# Designing a minibinder against an ImmA/IrrE family metallo-endopeptidase

The target is an ImmA/IrrE family metallo-endopeptidase from an unclassified Brachybacterium.

Target sequence: MVHPWRVFRDEWPRVHLRTASLPGDLHAVTDGRVVWMHDRLLQAERRCAIMHEMVHLERGDTGECTPATEAAIDREVARRLVPLAALQDALAWSDDLHEVADELWVTPRIVEARIASLRPAEVATIAQLIADTRGA

Starting binder: MKFSLDELKEIASEIKEGGNSRLEIMIPLLEQLLEAREEIANDDDDDDDEEKEKQLKKMDKVIEILLKEILS

In silico complex, binder last:
Amino acid sequence: MVHPWRVFRDEWPRVHLRTASLPGDLHAVTDGRVVWMHDRLLQAERRCAIMHEMVHLERGDTGECTPATEAAIDREVARRLVPLAALQDALAWSDDLHEVADELWVTPRIVEARIASLRPAEVATIAQLIADTRGA
Amino acid sequence: MKFSLDELKEIASEIKEGGNSRLEIMIPLLEQLLEAREEIANDDDDDDDEEKEKQLKKMDKVIEILLKEILS
Repeated sequence: MVHPWRVFRDEWPRVHLRTASLPGDLHAVTDGRVVWMHDRLLQAERRCAIMHEMVHLERGDTGECTPATEAAIDREVARRLVPLAALQDALAWSDDLHEVADELWVTPRIVEARIASLRPAEVATIAQLIADTRGA
Repeated sequence: MKFSLDELKEIASEIKEGGNSRLEIMIPLLEQLLEAREEIANDDDDDDDEEKEKQLKKMDKVIEILLKEILS
């Protein structure tokens, strides 16, 4: 299991992590020196937000990113937090988005991003798994 | 298949508007297969029509599986 806080501590030791009451629906933000996390996040939300900000740091992003860039970052976060095998195992038990997200310890948006990044062969494998486990 | 690709995309969109959390996973899976199928069908750089048709036929079987699950 990936531990985003441990990865952050080990790879970004000079970037500080702080909590704050952030405006709107904003879970986290960074200026490259500090990552501010919203102070009322669930654990799954925190795991996803830390990883999302780390991807921004790795990219060297300055200022606002386009919606397309933010979507690409969400897909990368999903790839890191949700390996294909883990997604397949969760889908064998449930087709409910919130149950799958809870099992994977990520937000529903990140599950959606993981599904959005599947290649056709991977979707075919998942469809066959669904047929085999739920199937007649 | 009983539906054209355009009809399947419309069906998926209408079901998605219904907000069924069970279908929030199945509909995106179906949509991705439909988009991939369209890309393969419209790829002018693929000169091997027999291999292209074989690939599309395999994709149609998977699309049918997902559609049956969605409509069940």

All structures and outcomes here are computed predictions, and none has been tested by experiment.

## 1. S4->T/L5->I

What do two conservative edits near the binder's N-terminus, S4->T/L5->I, achieve? Predicted binding is essentially unchanged, and the starting design stays. Both introduce beta-branched side chains where the first helix begins, but neither position keeps a contact with the target before or after.

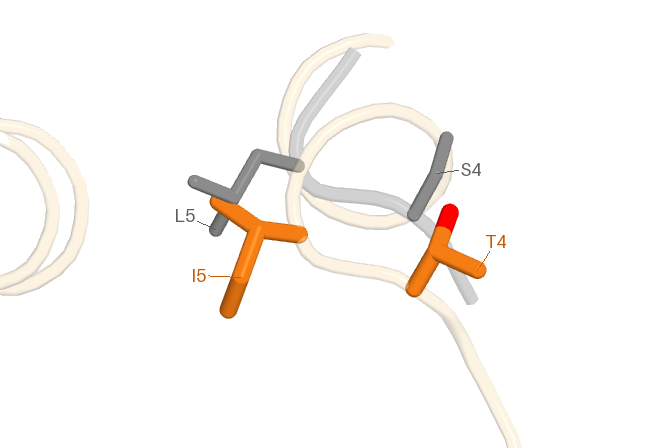
S4->T/L5->I, with old side chains gray and new ones orange; target residues, blue in close-ups, are too distant to appear here. In every panel, a dashed line is a polar contact in that particular model; the discussion ignores those that don't recur across predictions.

## 2. S21->F/V62->W

How does the binder fare with two aromatics, S21->F/V62->W, in a loop and the third helix? Predicted affinity is lower, and both edits are dropped. Binder S21 hydrogen-bonds to target D96 and pairs backbone to backbone with target L97, while binder V62 rests against target A124. The variant cannot be placed reliably on the target. Losing the serine hydroxyl could be responsible, as could the bulk of tryptophan.

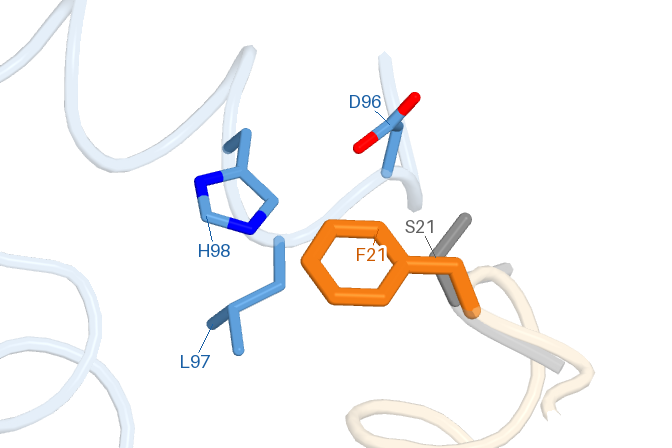
S21->F beside target D96, L97 and H98.

## 3. I25->M/L33->N

What follows from I25->M/L33->N in the second helix? This variant is expected to be a weaker binder and is set aside. Binder I25 nestles among target L91, D95, L97, V100 and I115, and binder L33 meets target V123. The new contacts are uncertain, because no dependable arrangement emerges. Methionine is more flexible than isoleucine and asparagine is polar, so either may suit these largely hydrophobic surfaces less well.

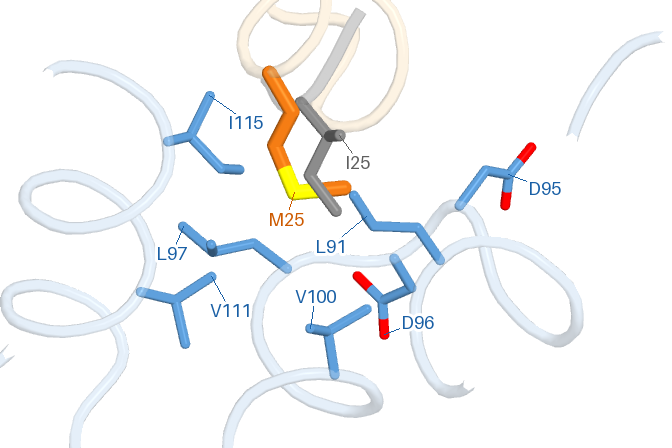
I25->M among target residues including L91, L97, V100 and I115.

## 4. M26->E/L33->W/V62->W/I65->E

What if the second and third helices each take a glutamate and a tryptophan, as M26->E/L33->W/V62->W/I65->E? Predicted binding is reduced, so the starting design stands. Originally, binder M26 touches target D95 and I130, while binder L33, V62 and I65 meet target V123, A124 and A131 respectively. The variant has no trustworthy placement. Negative charge near target D95 and crowding along the target's helix are plausible costs, but no single edit can be blamed.

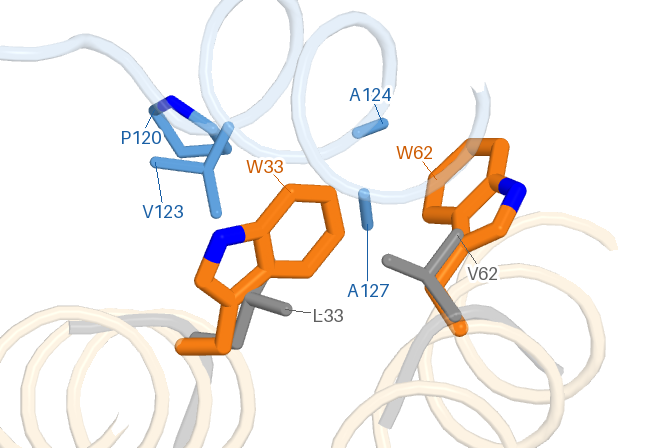
L33->W/V62->W, with the variant laid onto the earlier design's pose, near target P120, V123, A124 and A127.

## 5. P28->L/Q32->N

Where does P28->L/Q32->N, in the second helix, take the design? It is predicted to bind far more tightly and becomes the best design so far. Binder P28 only grazes target I115, whereas L28 lies against both I115 and E112 of the target. Binder Q32 hydrogen-bonds to the backbone of target I115 and leans on A116; the shorter N32 bonds to the target backbone at I115, A116 and L118.

Leucine probably adds buried surface and steadies the helix by replacing proline, while asparagine appears to cap the end of a target helix. Their shares of the gain cannot be separated. Other contacts shift too: binder M26, L29 and L33 pick up target R134, I126 and P120 respectively, while binder R22, A36 and E69 lose their packing against target D95, P120 and I130.

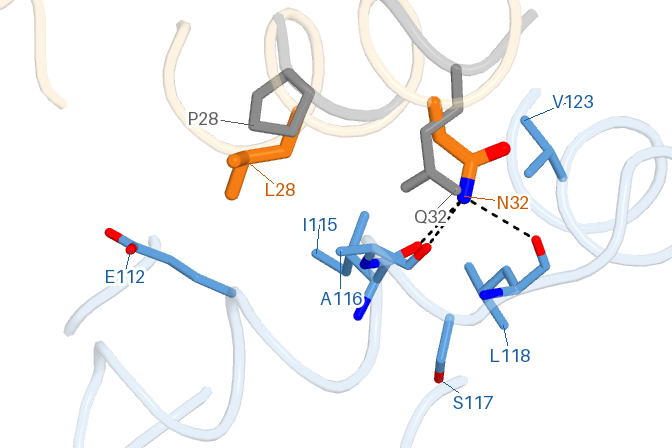
P28->L/Q32->N with target residues including E112, I115, A116 and L118.

## 6. A36->S/V62->T

What comes of adding hydroxyls to the second and third helices with A36->S/V62->T? Predicted affinity is higher, and both edits carry forward. Binder S36 skims target P120 just as alanine does. Binder T62, close to valine in shape, keeps the contacts with target V123 and A124. These unchanged contacts do not explain the gain.

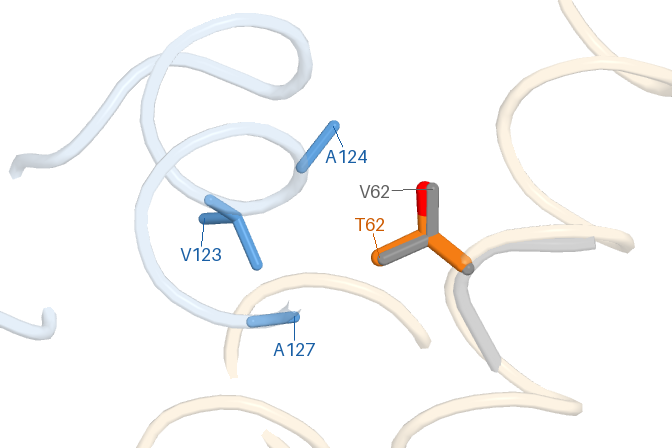
V62->T facing target V123, A124 and A127.

## 7. D43->S

Does D43->S, which removes a charge from the binder's acidic loop, matter? Predicted binding stays about the same, and the edit is not kept. Neither aspartate nor serine engages the target steadily from here.

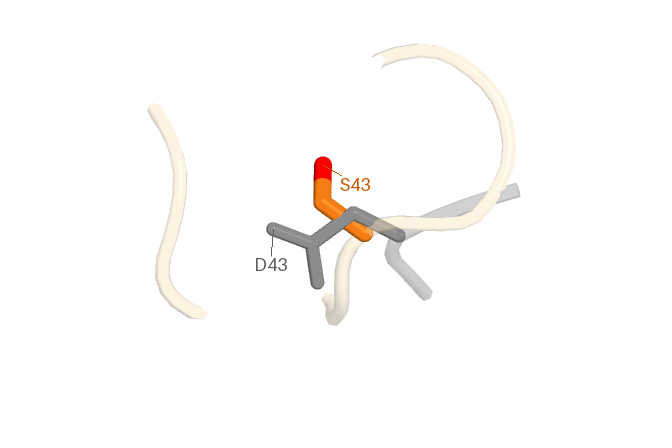
D43->S, with no target residue near enough to draw.

## 8. L29->K/I65->L

How does the design respond to L29->K/I65->L in its second and third helices? It is expected to be a far weaker binder, and the pair is discarded. In the best design so far, binder L29 sits against target I115, V123 and I126, and binder I65 touches target A127. The variant adopts a different pose, in which neither new residue holds a contact. The cost of burying a charged lysine in a hydrophobic patch is the likelier cause, though that edit is not tested alone.

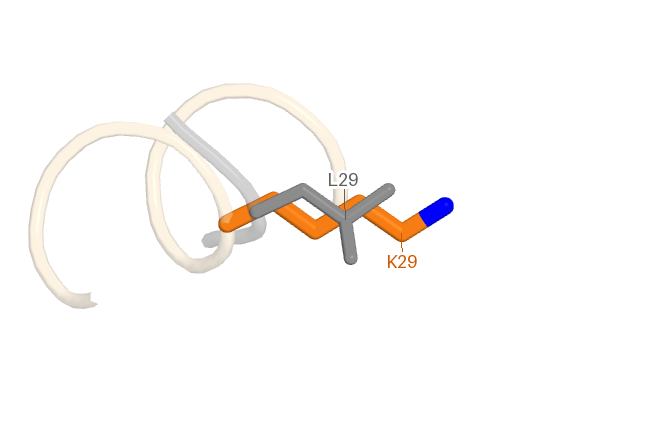
L29->K, with the old binder laid onto the new pose and no target residue close enough to show.

## 9. I25->Q

What does I25->Q do on its own, early in the second helix? Predicted binding is reduced, so isoleucine stays. Glutamine still touches target L91 and D95 and adds a hydrogen bond to the backbone of target S94, but it gives up target L97, V100 and I115. The new bond apparently cannot repay the lost hydrophobic packing.

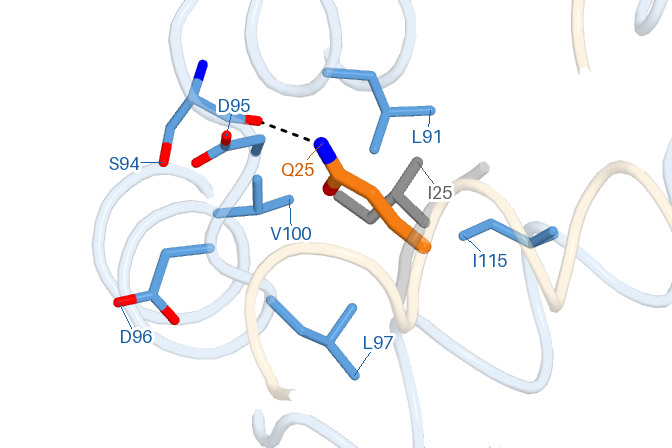
I25->Q with target residues including L91, S94, D95, L97, V100 and I115.

## 10. I65->Y

And an aromatic ring in the third helix, I65->Y? The variant is inferior by the score and is dropped. Tyrosine keeps isoleucine's contact with target A127 and also reaches target A131. Meanwhile, target V123 gains binder N32 but loses binder T62, and the salt bridge between binder E69 and target R134 disappears. The ring may win its local contact by nudging the rest of the helix out of place.

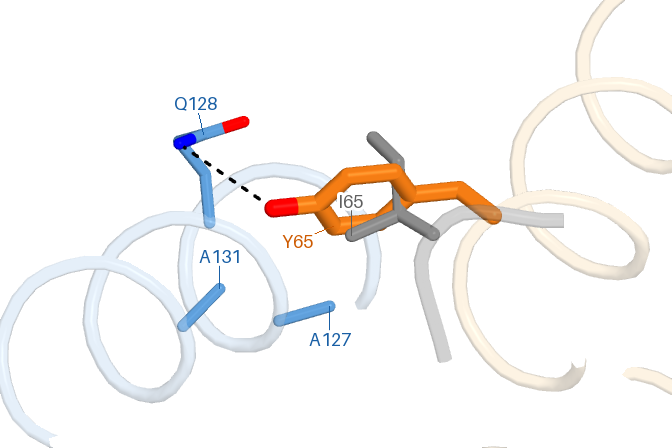
I65->Y beside target A127, Q128 and A131.

## 11. I11->M

What is the effect of I11->M in the first helix? Predicted affinity is about level, and the best design so far is retained. One hydrophobic side chain replaces another, and neither has a lasting contact with the target.

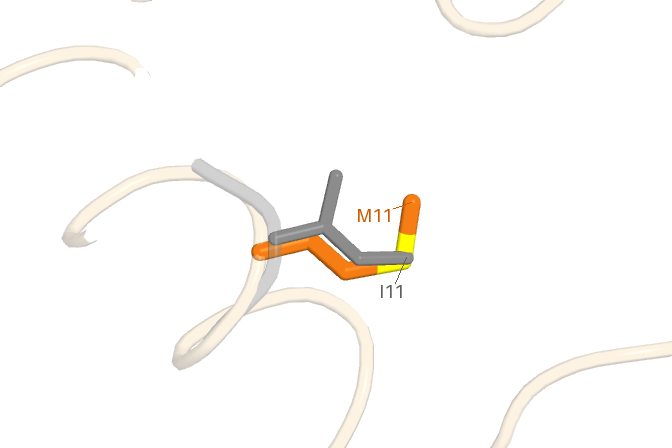
I11->M, with no target residue within drawing range.

## 12. N32->W/T62->H

What happens when N32->W/T62->H puts rings on the second and third helices? The variant is predicted to bind far more weakly, and neither edit survives. Binder N32 bonds to the target backbone at I115, A116 and L118, and binder T62 fits against target V123 and A124. After the edits, the binder's position is too uncertain to read contacts from. Tryptophan cannot reproduce the small amide's bonding pattern, which probably matters, although histidine may contribute as well.

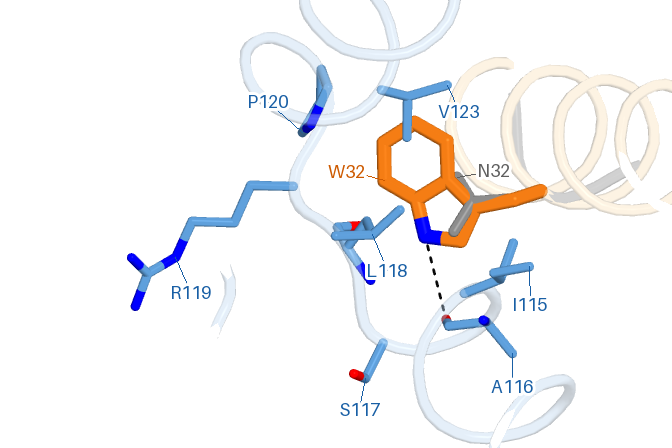
N32->W near target I115 through P120, and V123.

## 13. M26->Y/L66->I

How does M26->Y/L66->I, on the same two helices, compare? Predicted binding is roughly unchanged, and the pair is not adopted. Tyrosine preserves methionine's contact with target I130, touches target D95 and hydrogen-bonds to target D95 and R134. Binder I66 meets target A127 as leucine does. However, binder I25 loses target D95, V100 and I115, so the gains and losses may cancel.

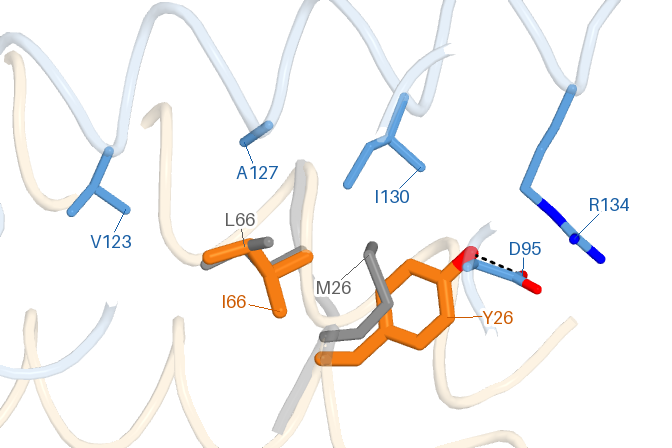
M26->Y/L66->I with target D95, V123, A127, I130 and R134.

## 14. I11->M/A12->V/D47->M/K57->R

What about I11->M/A12->V/D47->M/K57->R, spread over the first helix, the acidic loop and the third helix? The combination is superior by the score, and all four edits carry forward. None of these positions contacts the target consistently, before or after, so direct contacts offer no explanation. I11->M alone makes little difference in step 11, which suggests that the other edits, or the combination, are responsible.

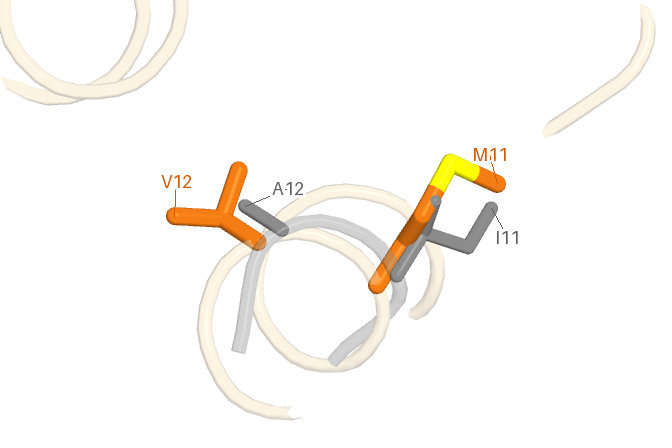
I11->M/A12->V, with no target residue close enough to appear.

## 15. E24->M

What changes with E24->M, near the start of the second helix? Predicted binding is improved, making this the best design so far. Both side chains lie against target L97, but uncharged methionine is plausibly the better partner for a leucine. Nearby, binder S21 recovers the hydrogen bond to target D96 and the backbone pairing with target L97 seen in the starting design.

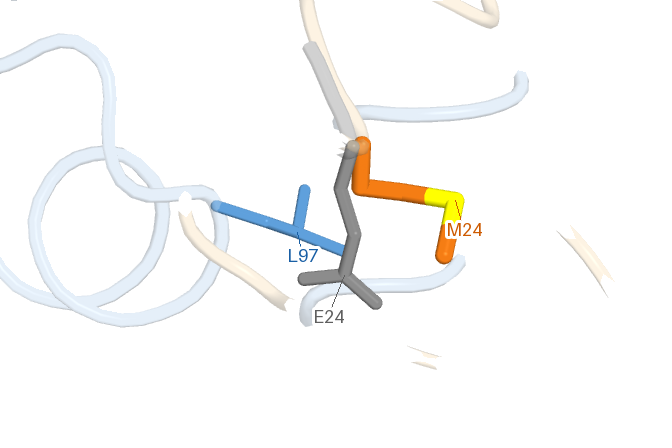
E24->M next to target L97.

## 16. T62->M

How does methionine fare in the third helix, as T62->M? Predicted affinity is lower, and threonine stays. Threonine touches target V123 and A124, whereas methionine holds only A124. Binder N32 gains target V123, but binder I65 loses target A127 and binder E69 loses a backbone hydrogen bond with target R134. A compact residue seems to fit position 62 best, which agrees with the tryptophan and histidine variants, although those carry other edits.

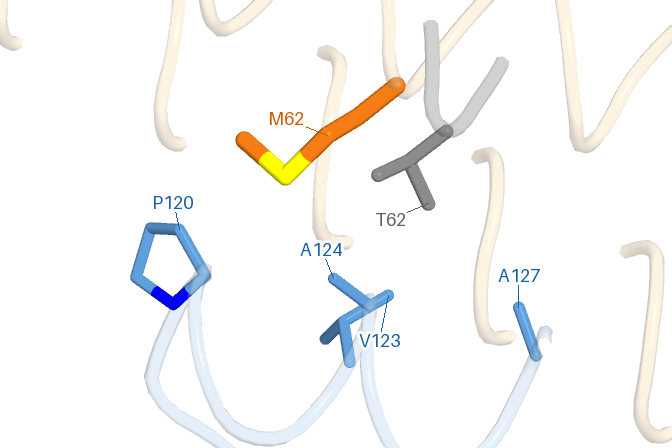
T62->M facing target P120, V123, A124 and A127.

## 17. L28->M/N32->L

What results from L28->M/N32->L in the second helix? Predicted binding is greatly reduced, and the edits are rejected. Binder M28 keeps leucine's contacts with target E112 and I115. Binder L32 touches target A116, L118 and V123, but its side chain cannot make asparagine's hydrogen bonds, and binder L29 loses target I126. Since leucine and asparagine are similar in shape, the missing amide is the likeliest cause, though a cost from M28 is not excluded.

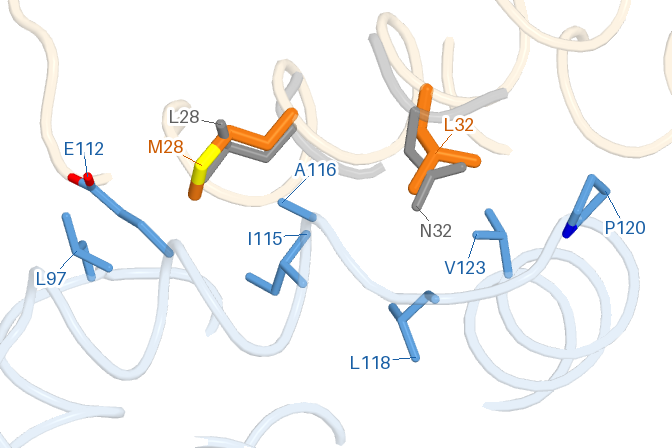
L28->M/N32->L with target residues including E112, I115, A116, L118 and V123.

## What does this target want from a binder?

The best design overall comes from step 15 and carries I11->M/A12->V/E24->M/P28->L/Q32->N/A36->S/D47->M/K57->R/V62->T. Its interface is modelled with confidence, and it is predicted to bind far more tightly than the start.

Final binder: MKFSLDELKEMVSEIKEGGNSRLMIMILLLENLLESREEIANDDDDMDDEEKEKQLRKMDKTIEILLKEILS

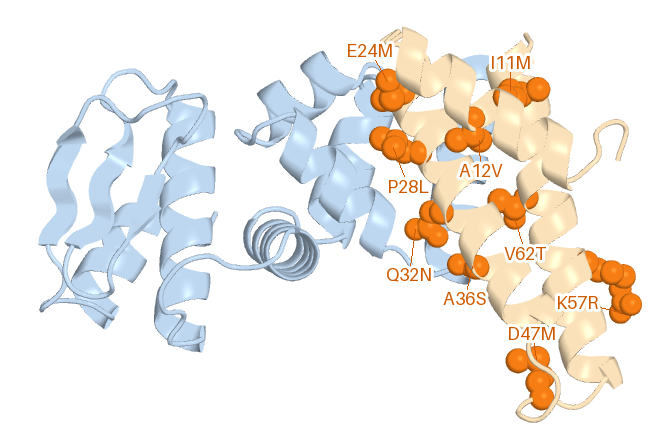
The final complex, with the target pale blue, the binder pale orange and side chains that differ from the start as orange spheres.

The predictions favor a hydrophobic face on the binder's second helix. Binder I25 sits among target L91, L97, V100 and I115, and binder L29 covers target I115, V123 and I126, with binder M24, M26, L28 and L33 extending the surface. Small polar residues anchor this face on either side: binder S21 bonds to target D96 and L97, and binder N32 to the target backbone at I115, A116 and L118.

On the third helix, they favor modest size: a compact threonine at binder position 62 against target V123 and A124, and aliphatic residues at binder positions 65 and 66 against target A127. Binder E69 and S72 add polar links to target R134.

They argue against polar or charged side chains at binder positions 25 and 29, bulk at 62 and 65, and hydrophobic replacements for N32, though the evidence at 29 and 32 comes from paired edits. Above all, they favor adding a contact only where the existing hydrophobic packing and backbone hydrogen bonds are largely preserved.